# Shaping a minibinder for a PqqD family chaperone

The target is a PqqD family peptide chaperone of the HPr-rel-A system, from an unclassified Thioalkalivibrio. The site consists of an exposed strand edge, the sheet beside it and a neighboring helix.

Target sequence: MSDNALQIVQGVHLRQCGEQWAAFHVGTGDTHLLDAVAGEILHCLRERGPLRRSDLSDCLEWDDAGGGPLAEWVAALLNHRLIREHVECLRGNAD

Starting 63-residue minibinder: SRLERLKELKKLFELAEKIMKENPNSKSRTIIQGPETIEFNTMEEVKKLKKEVEERIKEAENQ

The two are predicted to dock like this:
């Protein structure tokens, strides 16, 4: 299973609006209105840079009982191109 | 809870109204609430959806 690091897409601008957030993608002109959890995911990735799902889960202190699997939230954000997988090239382990 | 999610959704539609007034020329507009998404295009659509959510909140509070 791939655990590539996740990162916020370049060109996405976040604005916190109370507990909710707005994300504007300057490249596409798309506007996304986000619940608090989706916004905190994007905010965390913006502040801390690329994070694997496990590190993101730790950063957010994710509670499966409250929100269900983090993977579903991540999938939605990937589908809307607000985050992307940072695909590392195959590691040069030839050495 | 369901009631908390509905109240959150109402706040998201209120934000949608505000954002549409500030940025009338966005190419597309989406609400993301958890794994669910809602697309909308017009202020009339937002106001209709917000009213429906308000009615569902009243129903949930009366149970």
């Amino acid at each position: 299973m791939s655990d590539n690091a996740l990162q916020i897409v370049q060109g996405v601008h976040l604005r916190q609006c109370g507990e909710q957030w707005a994300a504007f993608h300057v490249g596409t002109g798309d506007t996304h209105l986000l619940d608090a959890v989706a916004g905190e995911i994007l905010h965390c990735l913006r502040e801390r840079g690329p994070l694997r799902r496990s590190d993101l889960s730790d950063c957010l202190e994710w509670d499966d009982a409250g929100g269900g699997p983090l993977a579903e939230w991540v999938a939605a954000l990937l589908n809307h191109r607000l985050i992307r997988e940072h695909v590392e090239c195959l590691r040069g382990n030839a050495d | 809870s369901r009631l908390e999610r509905l109240k959150e959704l109402k706040k998201l539609f209120e934000l949608a109204e505000k954002i549409m007034k500030e940025n009338p020329n966005s190419k597309s507009r989406t609400i993301i609430q958890g794994p669910e998404t809602i697309e909308f295009n017009t202020m009339e659509e937002v106001k209709k959806l917000k009213k429906e959510v308000e009615e569902r909140i009243k129903e949930a509070e009366n149970q």

Every structure and change in binding described here is computed, not measured.

At the start, the binder's first strand pairs with the target's backbone at Thr31, Leu33 and Asp35, while its first helix lies across target Cys17, Gln20 and Leu33. Each design adds mutations to the baseline, the best sequence so far.

## The helix over target Leu33

Is L12H/F40R deleterious to binding? Yes, the prediction is far worse. Binder Leu12 originally nestles against target Gln20, Leu33, Leu34 and Asp35, and binder Phe40 also meets Leu33. With both replaced, no reliable binding mode emerges, plausibly because polar side chains make a poor cover for these leucines.

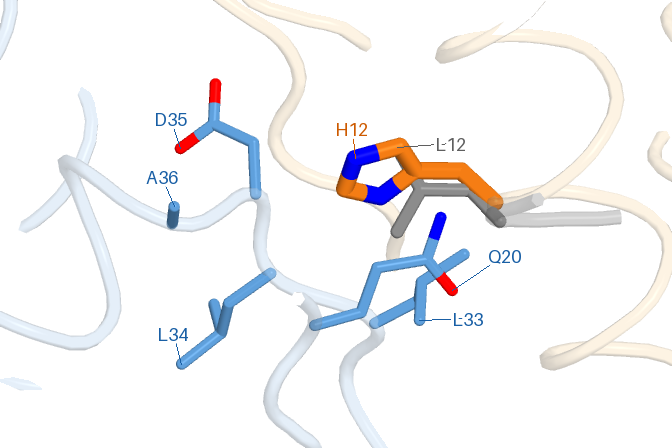
L12H beside target Gln20 and Leu33, with the old side chain gray, the new one orange and target residues blue. In every panel, a dashed line is a polar contact in that particular model; some don't hold up in repeat predictions, and the text doesn't count them.

Does E8S/I19W retain less affinity than the baseline? Yes, it is predicted to retain less. Ser8 removes a like-charge pairing with target Asp35, but bulky Trp19 trades target Leu33 for Arg15 and Thr31. Binder Glu22 loses its salt bridge to that arginine, and hydrogen bonds to target Asp30 and Thr31 disappear.

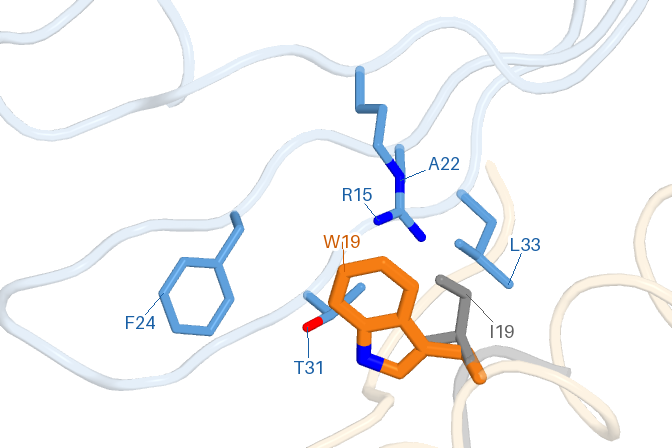
I19W among target Arg15, Thr31 and Leu33.

Is A16V/I19F/R29Y/Q33E likely to hurt the interaction? Yes, the computed loss is large. Val16, Phe19 and Tyr29 all find new packing, but binder Ile31 and Phe40 leave target Leu33, and the Glu22 salt bridge breaks. Glu33 also brings a negative charge close to target Asp35, which may add repulsion.

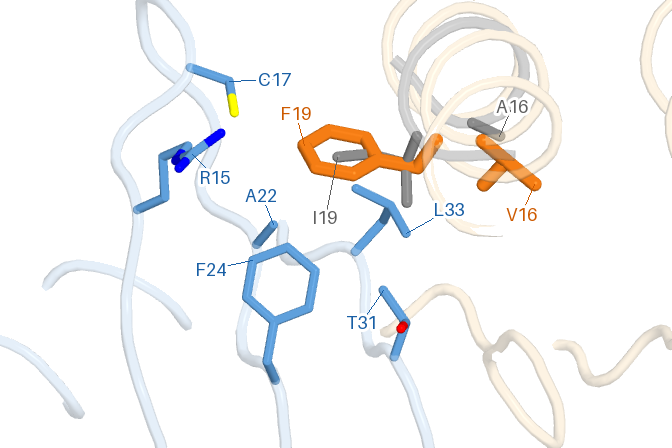
I19F and A16V near target Cys17, Phe24 and Leu33.

If the binder carried E8H/G34I, would binding get stronger? No, predicted binding stays about the same, and the baseline stands. His8 loses touch with the target, while Ile34 keeps the backbone hydrogen bond to target Asp35 and reaches Glu72, Trp73 and Ala76. The two effects may cancel, or both may be small.

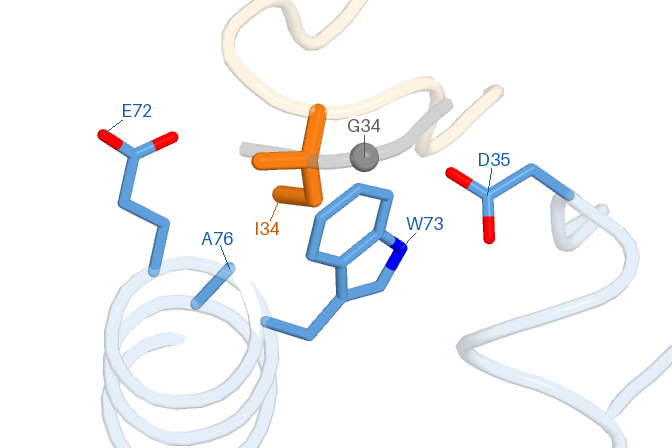
G34I with target Asp35, Glu72, Trp73 and Ala76.

Up, down or flat: where does L12I/F40R take binding? Far down, in the prediction. The binder finds no convincing placement even though position 12 stays hydrophobic. Arg40, shared with the first design, is a suspect beside target Leu33, but isoleucine's different branching could matter too.

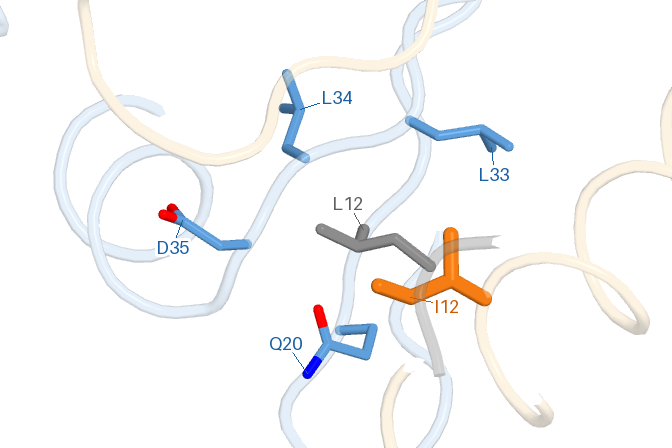
L12I beside target Gln20, Leu33, Leu34 and Asp35.

## The paired strand and its neighbors

Is K11M/I19F/S28I/F40W deleterious? Yes, modelled binding weakens. Phe19 and Trp40 still cover target Leu33, but Met11 only grazes target Gln20, and Ile28 gives up serine's hydrogen bonds to target Asp30 and Thr31. Binder Lys27 loses its backbone bond too, suggesting that the pairing frays at this end.

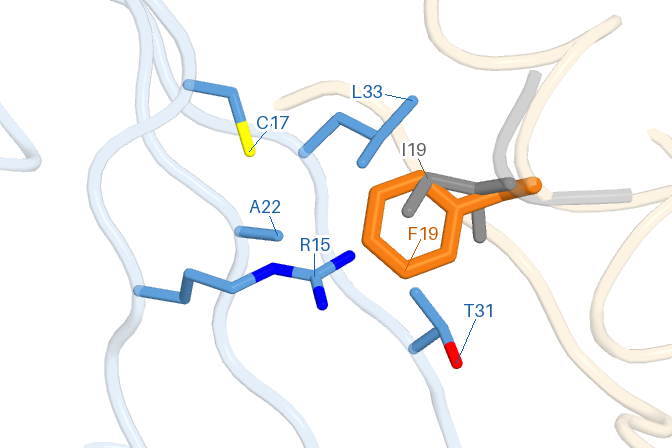
I19F near target Ala22, Thr31 and Leu33.

Does R29H/I31E retain less affinity? Yes, far less is predicted, with no dependable bound structure. Binder Arg29 hardly engages the target, whereas Ile31 rests on target Leu33. Putting a carboxylate against that leucine is the likelier cost.

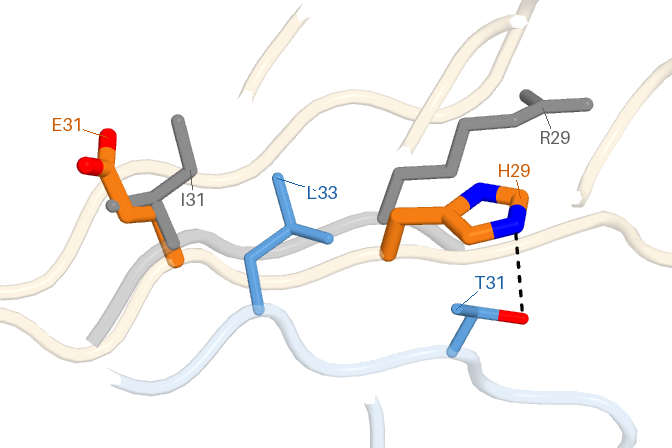
I31E and R29H beside target Thr31 and Leu33.

Is R2E/Q33N likely to hurt the interaction? No, it is predicted to help, and this becomes the baseline. Position 2 makes no lasting contact either way, and the shorter Asn33 eases away from target Asp35. Binder Glu8 gains a hydrogen bond to target Gln20, though these small shifts do not clearly explain the improvement.

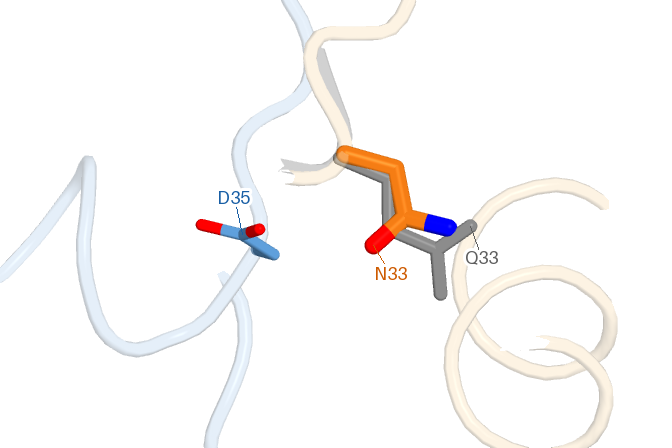
Q33N next to target Asp35.

## The helix face and flanking loops

Would L12S/K27M make binding stronger? No, it is expected to weaken sharply. Ser12 hydrogen-bonds to target Gln20 but surrenders leucine's broad packing, while Met27 keeps the backbone bond to target Gly29. Binder Glu8 also loses its bond to Gln20. A small polar group seems a poor substitute for hydrophobic coverage.

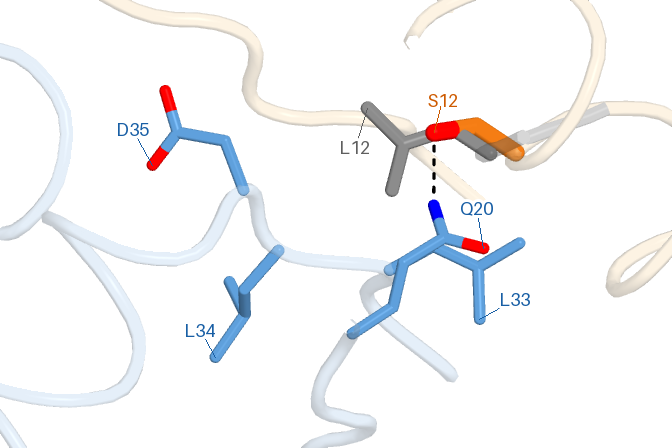
L12S with target Gln20, Leu33, Leu34 and Asp35.

Does L15A/S28A/I32N/T37R send binding up, down or nowhere? Steeply down, with no credible complex predicted. The mutations remove side chains that meet target Cys17 and Leu33 (Leu15), Asp30 (Ser28), Leu34 (Ile32) and His80 (Ile32 and Thr37). With so much changed, no single one can take the blame.

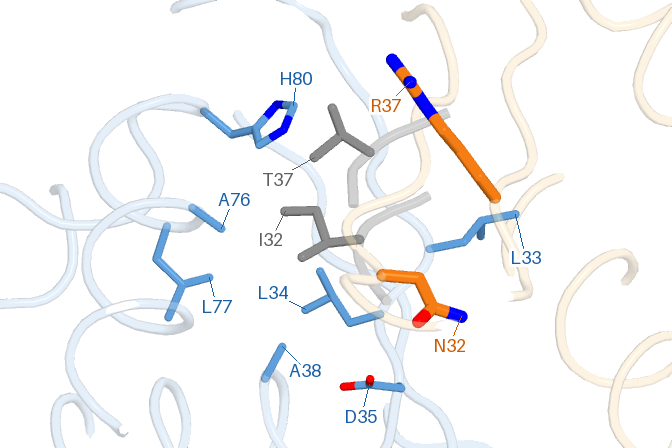
I32N and T37R near target Leu34 and His80.

Is A16V/K18R deleterious? Yes, severely so in the prediction, which yields no settled complex. Binder Ala16 only brushes target Leu33 and Lys18 has no stable contact, so the contacts explain little. Both designs containing Val16 fare badly, hinting that space there is tight.

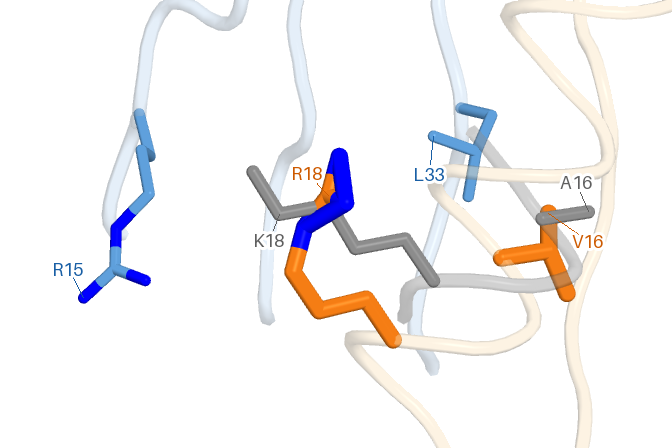
A16V and K18R with target Arg15 and Leu33.

Does E8K/L15I retain less affinity than the baseline? Yes, much less is expected, and the binder's placement becomes uncertain. Lysine might seem suited to target Asp35, but it replaces a glutamate that hydrogen-bonds to target Gln20 and the Ala36 backbone. Isoleucine may also fit target Cys17 and Leu33 less well than leucine.

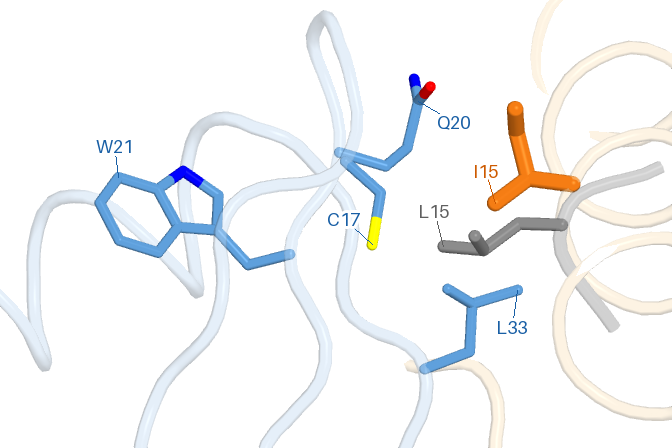
L15I near target Cys17, Gln20, Trp21 and Leu33.

Is L12G/L15S likely to hurt? Yes, predicted binding falls a long way, leaving no well-defined complex. Both binder leucines that cover target Leu33 are gone, and glycine may also loosen the helix that carries them.

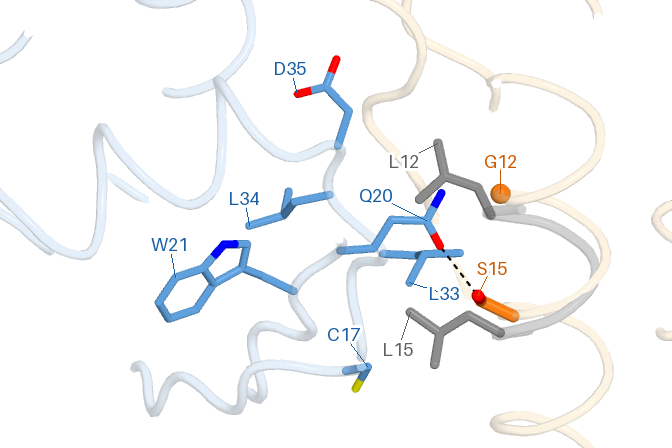
L12G and L15S facing target Cys17, Gln20 and Leu33.

If the binder carried G34D/T37V, would it bind more strongly? No, modelled binding is far weaker. Asp34 keeps the backbone bond to target Asp35 but adds an acid to an acidic neighborhood. Val37 still touches target His80, yet lacks the hydroxyl with which threonine hydrogen-bonds to it. Either could contribute.

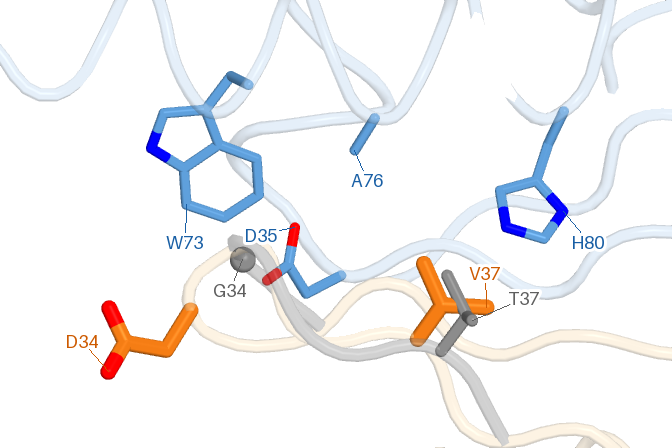
G34D and T37V with target Asp35, Trp73 and His80.

## Around target Phe24 and the strand edge

Up, down or flat: how does N23K/R29Y affect binding? Up, by prediction, and both mutations join the baseline. Lys23 settles against target Phe24 despite the nearby positive Arg15, and Tyr29 makes fuller contact with target Thr31 than arginine does. Added packing may explain the gain, though Tyr29 also appears in an earlier losing combination.

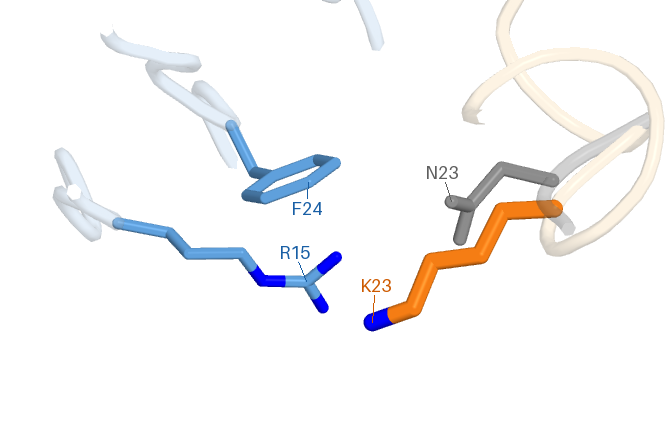
N23K beside target Arg15 and Phe24.

Is K27A/V46A deleterious? No, it is computed to be neutral, and is not carried forward. Ala27 preserves both the packing and the backbone bond with target Gly29, suggesting that the lysine side chain is dispensable here. Binder position 46 makes no sustained target contact.

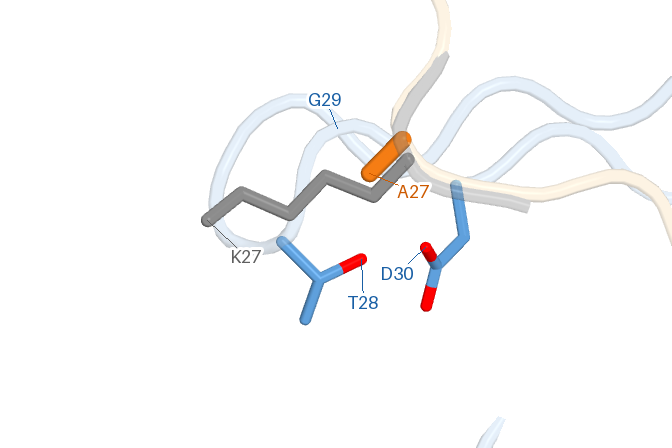
K27A near target Thr28, Gly29 and Asp30.

Does K11R/I19V/T30I/G34P retain less affinity? No, it is predicted to hold more, and becomes the baseline. Arg11 only skims target Gln20, and Val19 keeps contact with target Phe24. Ile30 exchanges threonine's hydrogen bonds for packing against target Leu33, while Pro34, which has no backbone NH, loses the bond to target Asp35.

The binder shifts, and its strand pairing slides by one residue. Tyr29 now bonds to the backbone of target Thr31 and Leu33. Ile31 pairs with target Leu33 and Asp35, its side chain lying among His32, Leu34, Trp73 and His80. This new register may be the benefit, but no mutation is tested alone.

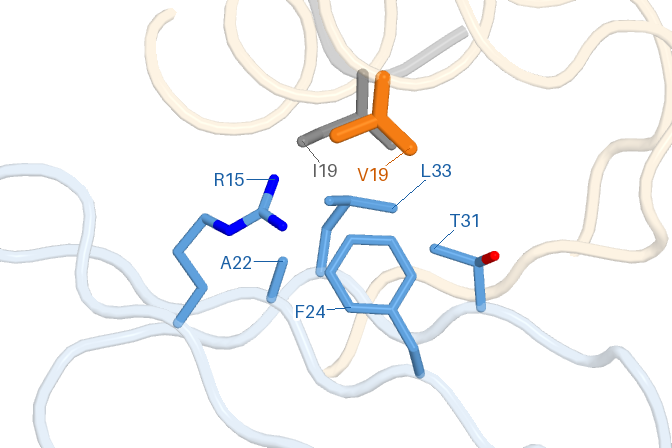
I19V near target Phe24, Thr31 and Leu33.

Is R11D/L12H/Y29R/I31T likely to hurt the interaction? Yes, the expected loss is large, with no trustworthy bound arrangement. Binder Arg11 has little contact to lose, but Leu12, Tyr29 and Ile31 all pack extensively. More polar replacements probably undermine the helix and strand contacts together.

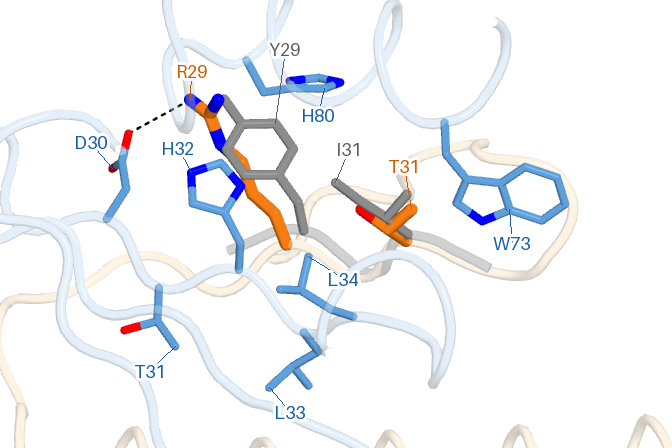
I31T and Y29R among target His32, Leu34, Trp73 and His80.

## What this target wants

The best design carries R2E/K11R/I19V/N23K/R29Y/T30I/Q33N/G34P. It is predicted to bind far better than the start, with a confidently modelled interface.

Final sequence: SELERLKELKRLFELAEKVMKEKPNSKSYIIINPPETIEFNTMEEVKKLKKEVEERIKEAENQ

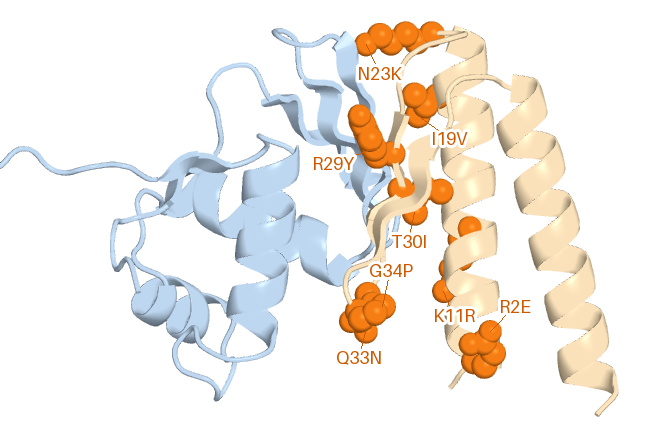
The final complex, with the target pale blue, the binder pale orange and side chains that differ from the start as orange spheres.

The predictions favor a hydrophobic helix face over target Leu33: leucines at binder positions 12 and 15, a small alanine at 16, and a modest aliphatic residue at 19 beside target Phe24. They also favor a strand paired with target Thr31, Leu33 and Asp35. In the best design, aromatic Tyr29 and hydrophobic Ile31 face target His32 and His80, while Ile30 covers Leu33. Further along, binder Asn33 and Pro35 meet target Trp73, and Thr37 offers a hydroxyl to target His80.

They disfavor designs with polar or tiny residues at binder positions 12 and 15, polar ones at 31, aromatics at 19, valine at 16, arginine at 40, or new acids at 33 and 34 near target Asp35. Because every design changes several residues at once, each of these preferences is an inference from combinations.